The target is an acylphosphatase from Pseudomonadota, a small enzyme that hydrolyses acyl phosphates. The binder is a 66-residue minibinder.

Target sequence: MEPRKTMRVIVEGRVQGVWFRGWTVEAANAHGLDGWVRNLSDGRVEAVFSGPAERVDRMVQACRAGPPAADVKRVSAEPWAEHPGHGFHQRPTV

Starting binder sequence: GDDFDDDLFDEGFMDEDLNEVSLPRLEREFRRYQRRLRRGRDPRYNRGMLRVLRRKIAAARRRLAQ

Backbone model:
Amino acid sequence: MEPRKTMRVIVEGRVQGVWFRGWTVEAANAHGLDGWVRNLSDGRVEAVFSGPAERVDRMVQACRAGPPAADVKRVSAEPWAEHPGHGFHQRPTV
Amino acid sequence: GDDFDDDLFDEGFMDEDLNEVSLPRLEREFRRYQRRLRRGRDPRYNRGMLRVLRRKIAAARRRLAQ
């Protein structure tokens, strides 16, 4: 049985206004992950990725680069207990 | 005119689902970022945006040709 996990990820840097959320939806779908991504009002991007542990890890690594216009300075990840439901979606800015 | 269009950066365009944005609008935004790059504004950012938009424009043209 392949292990699964859910991780909350915070991305810092020049990560808003650079198509980060759109890129995240495309990349998470390519990895077959459930979850969501949103902008935070303080300039960070927040995401939850849920699925096979290896694929979640690859997605977190991909966030270190992000889309071409991004300048990612830091990616932080922590376990997240709440399952996000099926599919990967953008959520409103908070 | 055209010079003043480039002074207002509006990240709202990048909040949209670019797969659903019309080809004419994608082409207008592409030209806007090209002008910013030619003026030496924020070259890493503007080159990155042009790469994204070039890919989305190519995809939109392919859909229209089908």

The site takes in two target loops, Gln16 to Trp19 and Pro68 to Ala70, along with Arg14 and Asn39 in strands and Arg21 and Glu26 in helical structure. All structures and binding effects described here are computed, and none has been measured. Each mutant is built from and compared with the parent, the best design so far. The first parent is the starting binder, which cannot be placed on the target with confidence.

Problem: Is Asp42Trp/Tyr45Phe likely to make the binder stickier toward the target?

Solution: No, likely less sticky. The mutations replace a loop carboxylate with a bulky aromatic group and remove a hydroxyl from the binder's second helix. Neither parent nor mutant has a reliable placement, so contacts cannot explain the decline. Both mutations are dropped.

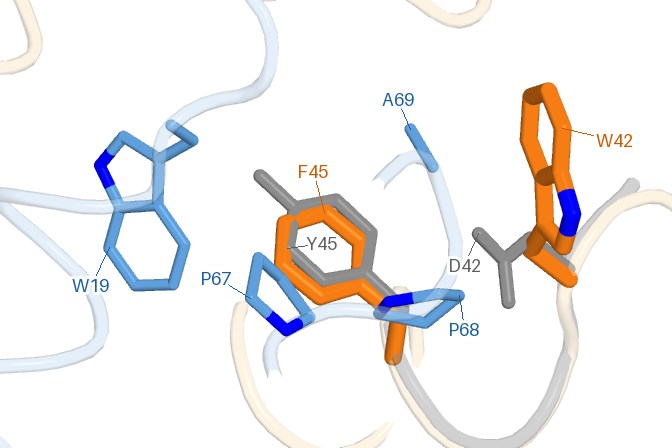
Asp42Trp/Tyr45Phe near target Trp19, Pro67, Pro68 and Ala69, with the old binder laid onto the new pose; old side chains are gray, new ones orange and target residues blue. Dashes in these pictures mark polar contacts in a single prediction; some don't hold up in repeat predictions, and the text doesn't count them.

Problem: With Glu20Arg/Arg51Glu, would the binder be expected to hold the target more firmly?

Solution: Yes, more firmly, by prediction. The binder now settles into a definite position. Glu51, in the second helix, rests against target Pro68, presumably through the nonpolar part of its side chain, while Arg20, in a loop, makes no lasting contact. The two charge reversals arrive together, so neither can claim the gain alone. This mutant becomes the parent.

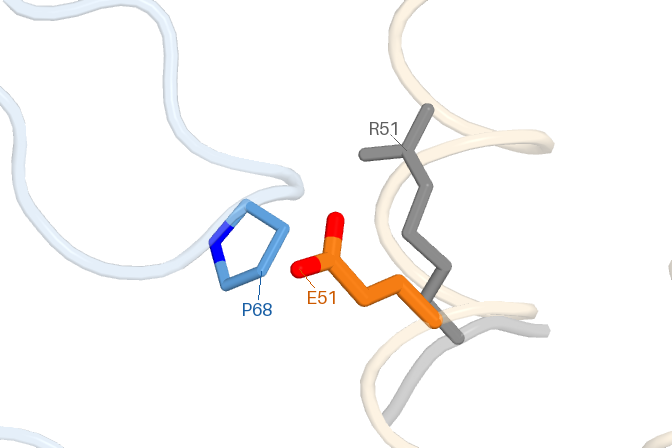
Arg51Glu beside target Pro68.

Problem: What is the verdict on Met49Gln: a help, a hindrance or neither for binding?

Solution: A predicted help. In the second helix, Met49 lies against target Ala69. Gln49 keeps that contact and adds a hydrogen bond to the backbone of target Gly17, which suggests that an amide of similar length suits this exposed stretch of backbone better than a thioether.

Elsewhere, binder Asp15 gains a hydrogen bond to the Gly17 backbone, and its own backbone bonds to target Arg21. Binder Asn19 loses its hydrogen bond to target Glu26, and binder Tyr45 leaves Ala69. Gln49 is carried forward.

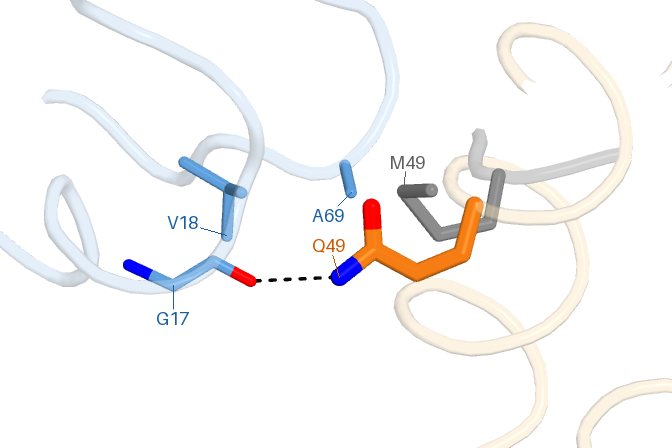
Met49Gln with target Gly17, Val18 and Ala69.

Problem: Is Met14Gly/Asp15Tyr a neutral change as far as binding goes?

Solution: No, it is predicted to be very detrimental. In the parent's loop, Met14 only grazes target Gly17, Val18 and Trp19, whereas Asp15 hydrogen-bonds to the Gly17 backbone and holds target Arg21 by both a backbone hydrogen bond and a salt bridge. The mutant has no dependable placement. Losing the carboxylate is a plausible cause, though glycine could also loosen the loop. The parent stays.

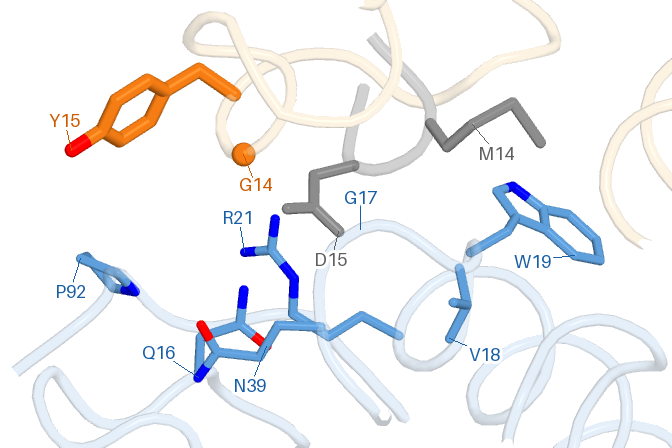
Met14Gly/Asp15Tyr laid onto the parent's pose, near target Gly17, Val18, Trp19 and Arg21.

Problem: Is Leu18Ala/Tyr45Ile likely to give a stickier binder?

Solution: No, likely far less sticky. Binder Leu18, in a loop, sits against target Trp19, and Tyr45, in the second helix, lies on target Arg14 and Val18. With both side chains shrunk, the binder can no longer be positioned confidently. Lost packing surface probably matters, but the cost cannot be divided between the two sites. Neither mutation is kept.

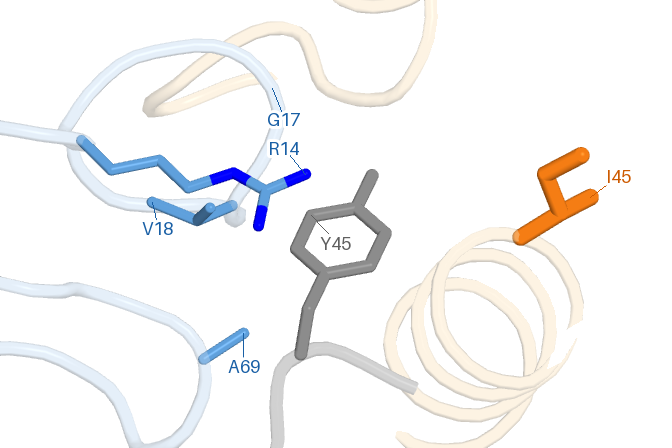
Tyr45Ile laid onto the parent's pose, beside target Arg14, Gly17, Val18 and Ala69.

Problem: Would Val52Ile be expected to give a firmer hold on the target?

Solution: No, the predicted hold is less firm. Val52, in the second helix, touches target Trp19 and Pro68, and Ile52 touches the same residues. The extra carbon may crowd a space that valine already fills, but the contacts do not show why it fares worse. Valine stays.

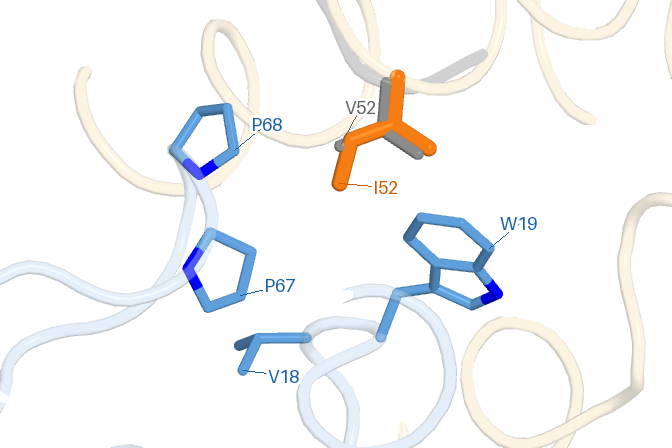
Val52Ile among target Val18, Trp19, Pro67 and Pro68.

Problem: Is Gln49Tyr/Glu51Ile a help, a hindrance or neither?

Solution: A large hindrance, by prediction. In the parent, Gln49 bonds to the target Gly17 backbone and touches Ala69, while Glu51 rests on Pro68. The mutant's position is uncertain. A tyrosine ring may be too bulky to stand in for the amide, and the branched isoleucine may sit poorly in the helix at this spot, but the pair does not separate these ideas. The parent is retained.

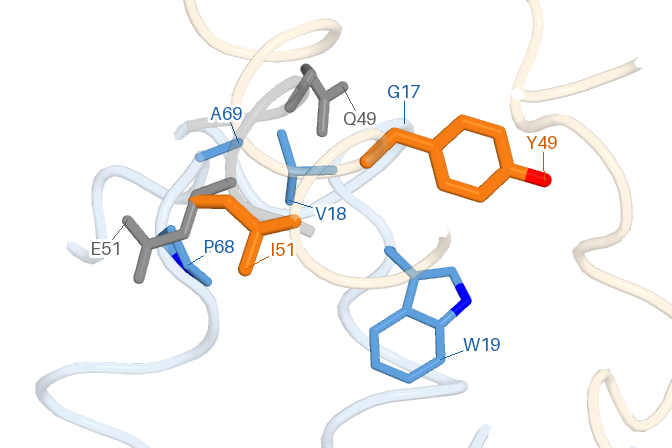
Gln49Tyr/Glu51Ile with target Gly17, Val18, Trp19, Pro68 and Ala69.

Problem: Does Leu18Phe/Gln49Glu leave binding unchanged?

Solution: No, the modelled effect is severely detrimental. The parent's Leu18 contact with target Trp19 and its Gln49 contacts with Gly17 and Ala69 give way to no trustworthy placement. Glutamate has nearly the shape of glutamine, but it is charged and cannot donate a hydrogen bond, which could matter beside the target backbone. The larger ring at position 18 may contribute too. Both are discarded.

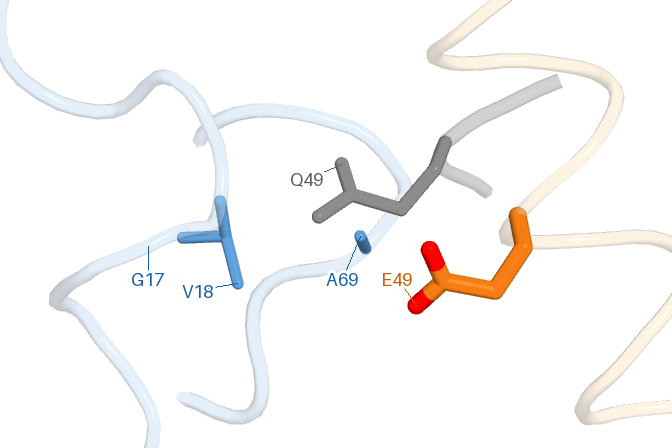
Gln49Glu laid onto the parent's pose, near target Gly17, Val18 and Ala69.

Problem: Is Asp15Tyr on its own likely to make the binder stickier?

Solution: No, likely much less sticky. Even with Met14 intact, the binder loses its defined position, so this mutation is enough to produce a failure like that of Met14Gly/Asp15Tyr. The compact, negative Asp15 engages both the target Gly17 backbone and the positive Arg21, a job for which a large neutral ring seems ill suited. Aspartate stays.

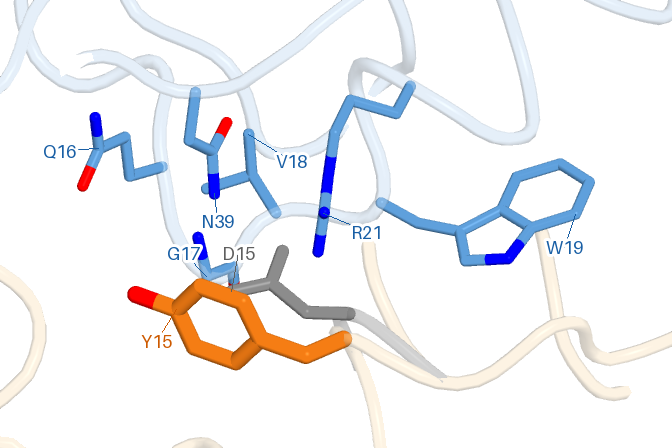
Asp15Tyr with target Gln16, Gly17, Val18, Trp19, Arg21 and Asn39.

Problem: Would a binder carrying Asp15Asn/Arg44Leu be expected to grip more firmly?

Solution: No, far less firmly, according to the prediction. Asparagine keeps the size of Asp15 but lacks the charge for a salt bridge with target Arg21. Arg44, in the second helix, hydrogen-bonds to the backbone of target Ala70, which leucine's side chain cannot do. No reliable placement remains. This fits a need for negative charge at position 15, although losing Arg44 could also be responsible. The parent is unchanged.

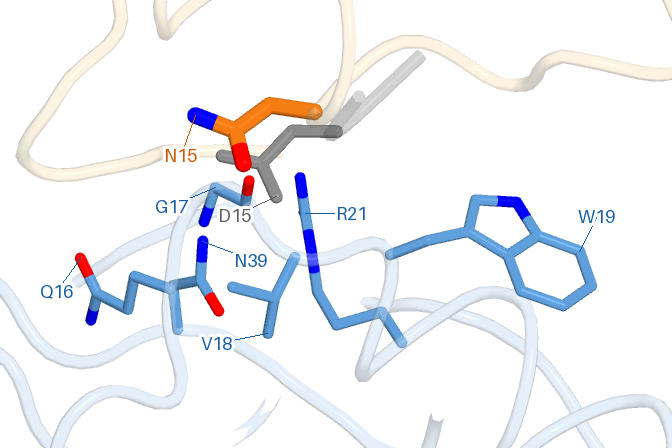
Asp15Asn laid onto the parent's pose, near target Gly17, Arg21 and Asn39.

Problem: What is the verdict on Gly48Gln: help, hindrance or neither?

Solution: A major predicted hindrance. Gly48, in the second helix, just brushes target Pro68 and Ala69, and with glutamine there the binder finds no convincing position. The helix probably passes so close to this target loop that a long side chain has nowhere to go. A residue with little contact can still matter by leaving room. Glycine is kept.

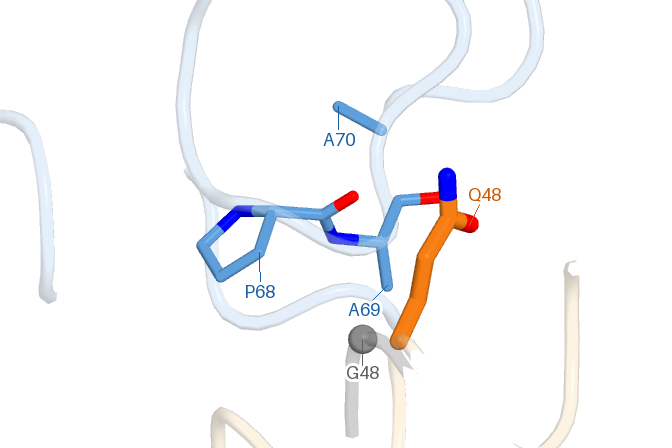
Gly48Gln laid onto the parent's pose, against target Pro68, Ala69 and Ala70.

Problem: Is Leu18Glu/Asp42Thr neutral for binding?

Solution: No, it is computed to be highly detrimental. One mutation puts a charge where Leu18 meets the ring of target Trp19. The other removes the charge with which Asp42, in a loop, forms a salt bridge to target Arg14. Either could account for the mutant's lack of a settled position, and neither is adopted.

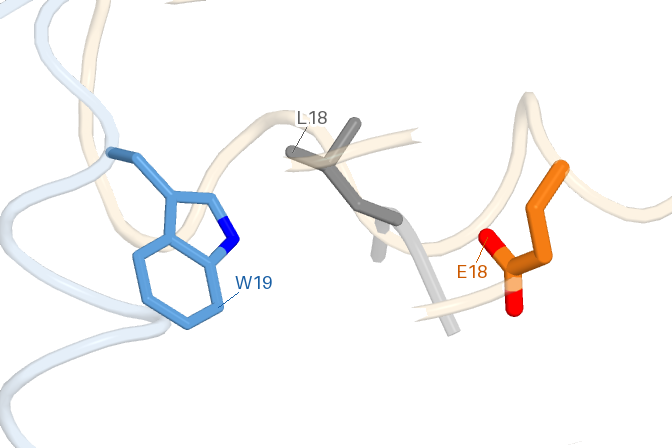
Leu18Glu laid onto the parent's pose, beside target Trp19.

Problem: Is Asp42Glu likely to make the binder stickier?

Solution: Yes, likely stickier. Glu42 preserves the salt bridge with target Arg14, and binder Met14 now packs against target Gly17. The additional methylene may let the charges pair while the binder sits more comfortably on the site. This mutant becomes the parent.

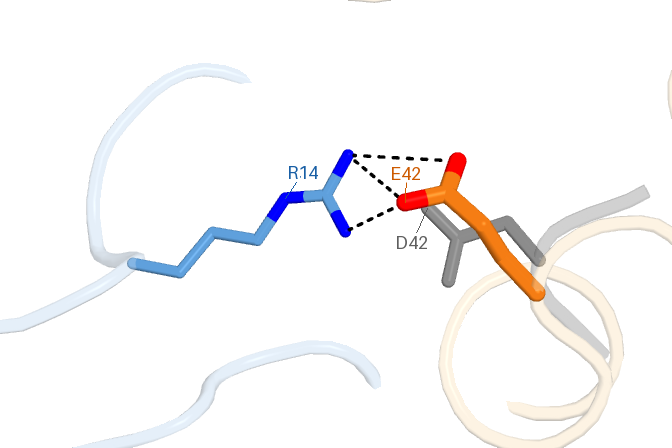
Asp42Glu with target Arg14.

Problem: With Ala60Lys, would the binder be expected to hold on more firmly?

Solution: No, the predicted hold is about as firm as before. Position 60, in the second helix, makes no persistent target contact as alanine or lysine, which probably explains the indifference. A hydrogen bond between binder Asp15 and target Asn39 disappears without an evident cost. The parent keeps alanine.

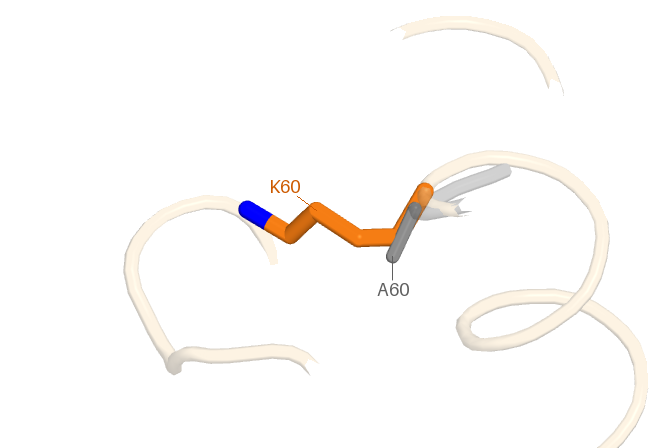
Ala60Lys, with no target residue near enough to be drawn.

Problem: Is Lys56Phe a help, a hindrance or neither?

Solution: A help, as modelled. Lys56, in the second helix, lies against target Trp19 and forms a salt bridge with target Glu26. Phe56 gives up the bridge and keeps the Trp19 contact. An aromatic ring against the indole seems to be worth more than the ion pair, perhaps because it buries more nonpolar surface. Phe56 is carried forward.

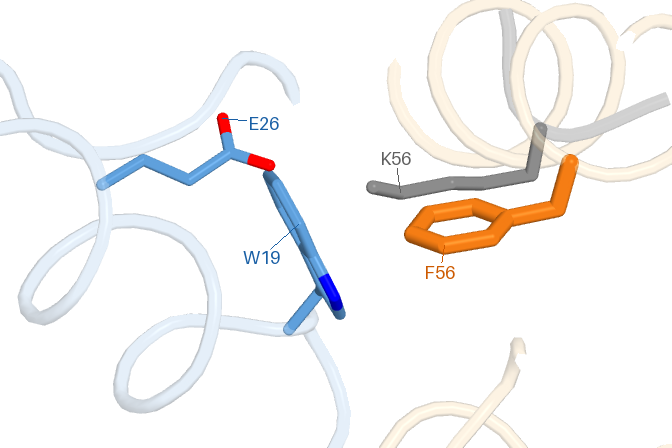
Lys56Phe with target Trp19 and Glu26.

Problem: Is Leu18Phe on its own a neutral change?

Solution: No, it is predicted to be detrimental. Leu18 packs against target Trp19, but Phe18 makes no stable target contact, and the binder shifts. Binder Asp6 and Phe9 come to touch target Gly17, with Phe9 also reaching Val18, while Asp15 loses its hydrogen bonds to target Gly17, Arg21 and Asn39. The ring apparently does not fit where leucine does, and the new contacts do not make up the loss. Leucine stays.

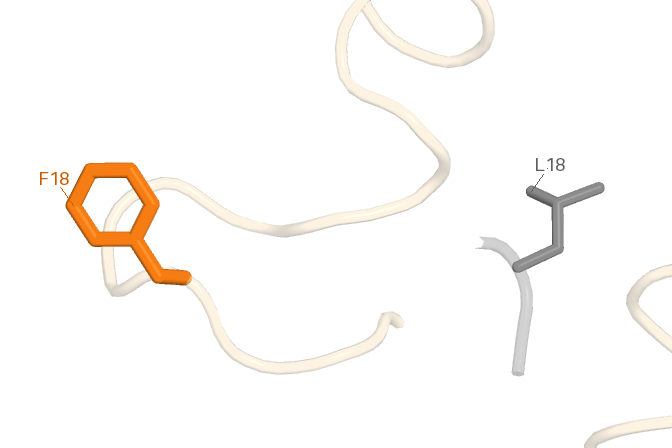
Leu18Phe, with the old binder laid onto the new pose and no target residue near enough to be drawn.

The best design overall is the Lys56Phe mutant, which carries Glu20Arg/Asp42Glu/Met49Gln/Arg51Glu/Lys56Phe relative to the start. It is predicted to bind far better than the starting binder, and its interface is modelled with confidence.

Final binder sequence: GDDFDDDLFDEGFMDEDLNRVSLPRLEREFRRYQRRLRRGREPRYNRGQLEVLRRFIAAARRRLAQ

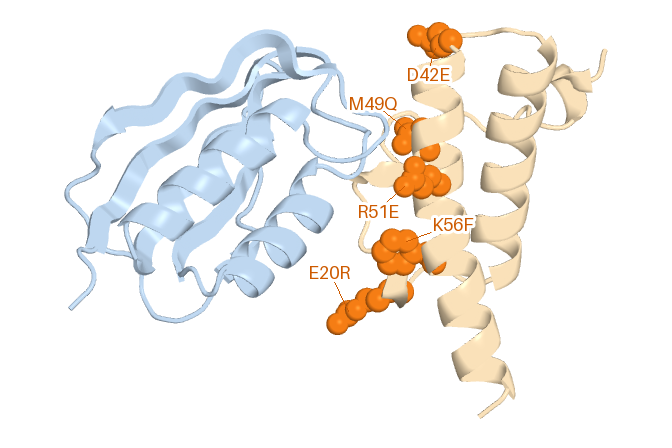
The whole final complex, with the target pale blue, the binder pale orange and the side chains that differ from the start shown as orange spheres.

The predictions favor a binder that surrounds target Trp19 with well-fitted nonpolar side chains: leucine at 18, valine at 52 and phenylalanine at 56. They also favor polar groups that meet the target Gly17 backbone, namely Gln49, which also touches Ala69, and Asp15, which also bonds to Asn39 and, through its backbone, to Arg21. Glutamate is preferred over aspartate at 42, opposite target Arg14. The final interface also has binder Met14 on Val18, Tyr45 on Arg14 and Val18, Glu51 on Pro68, and Arg55 in a salt bridge with Glu26, although no mutant tests any of these alone.

The predictions argue against extra bulk at positions 18, 48 and 52, and against tyrosine in place of Asp15. With less certainty, since the evidence comes from paired mutations, they discourage removing the negative charge at 15 or 42, shrinking or charging Leu18, and replacing Gln49 with tyrosine or glutamate.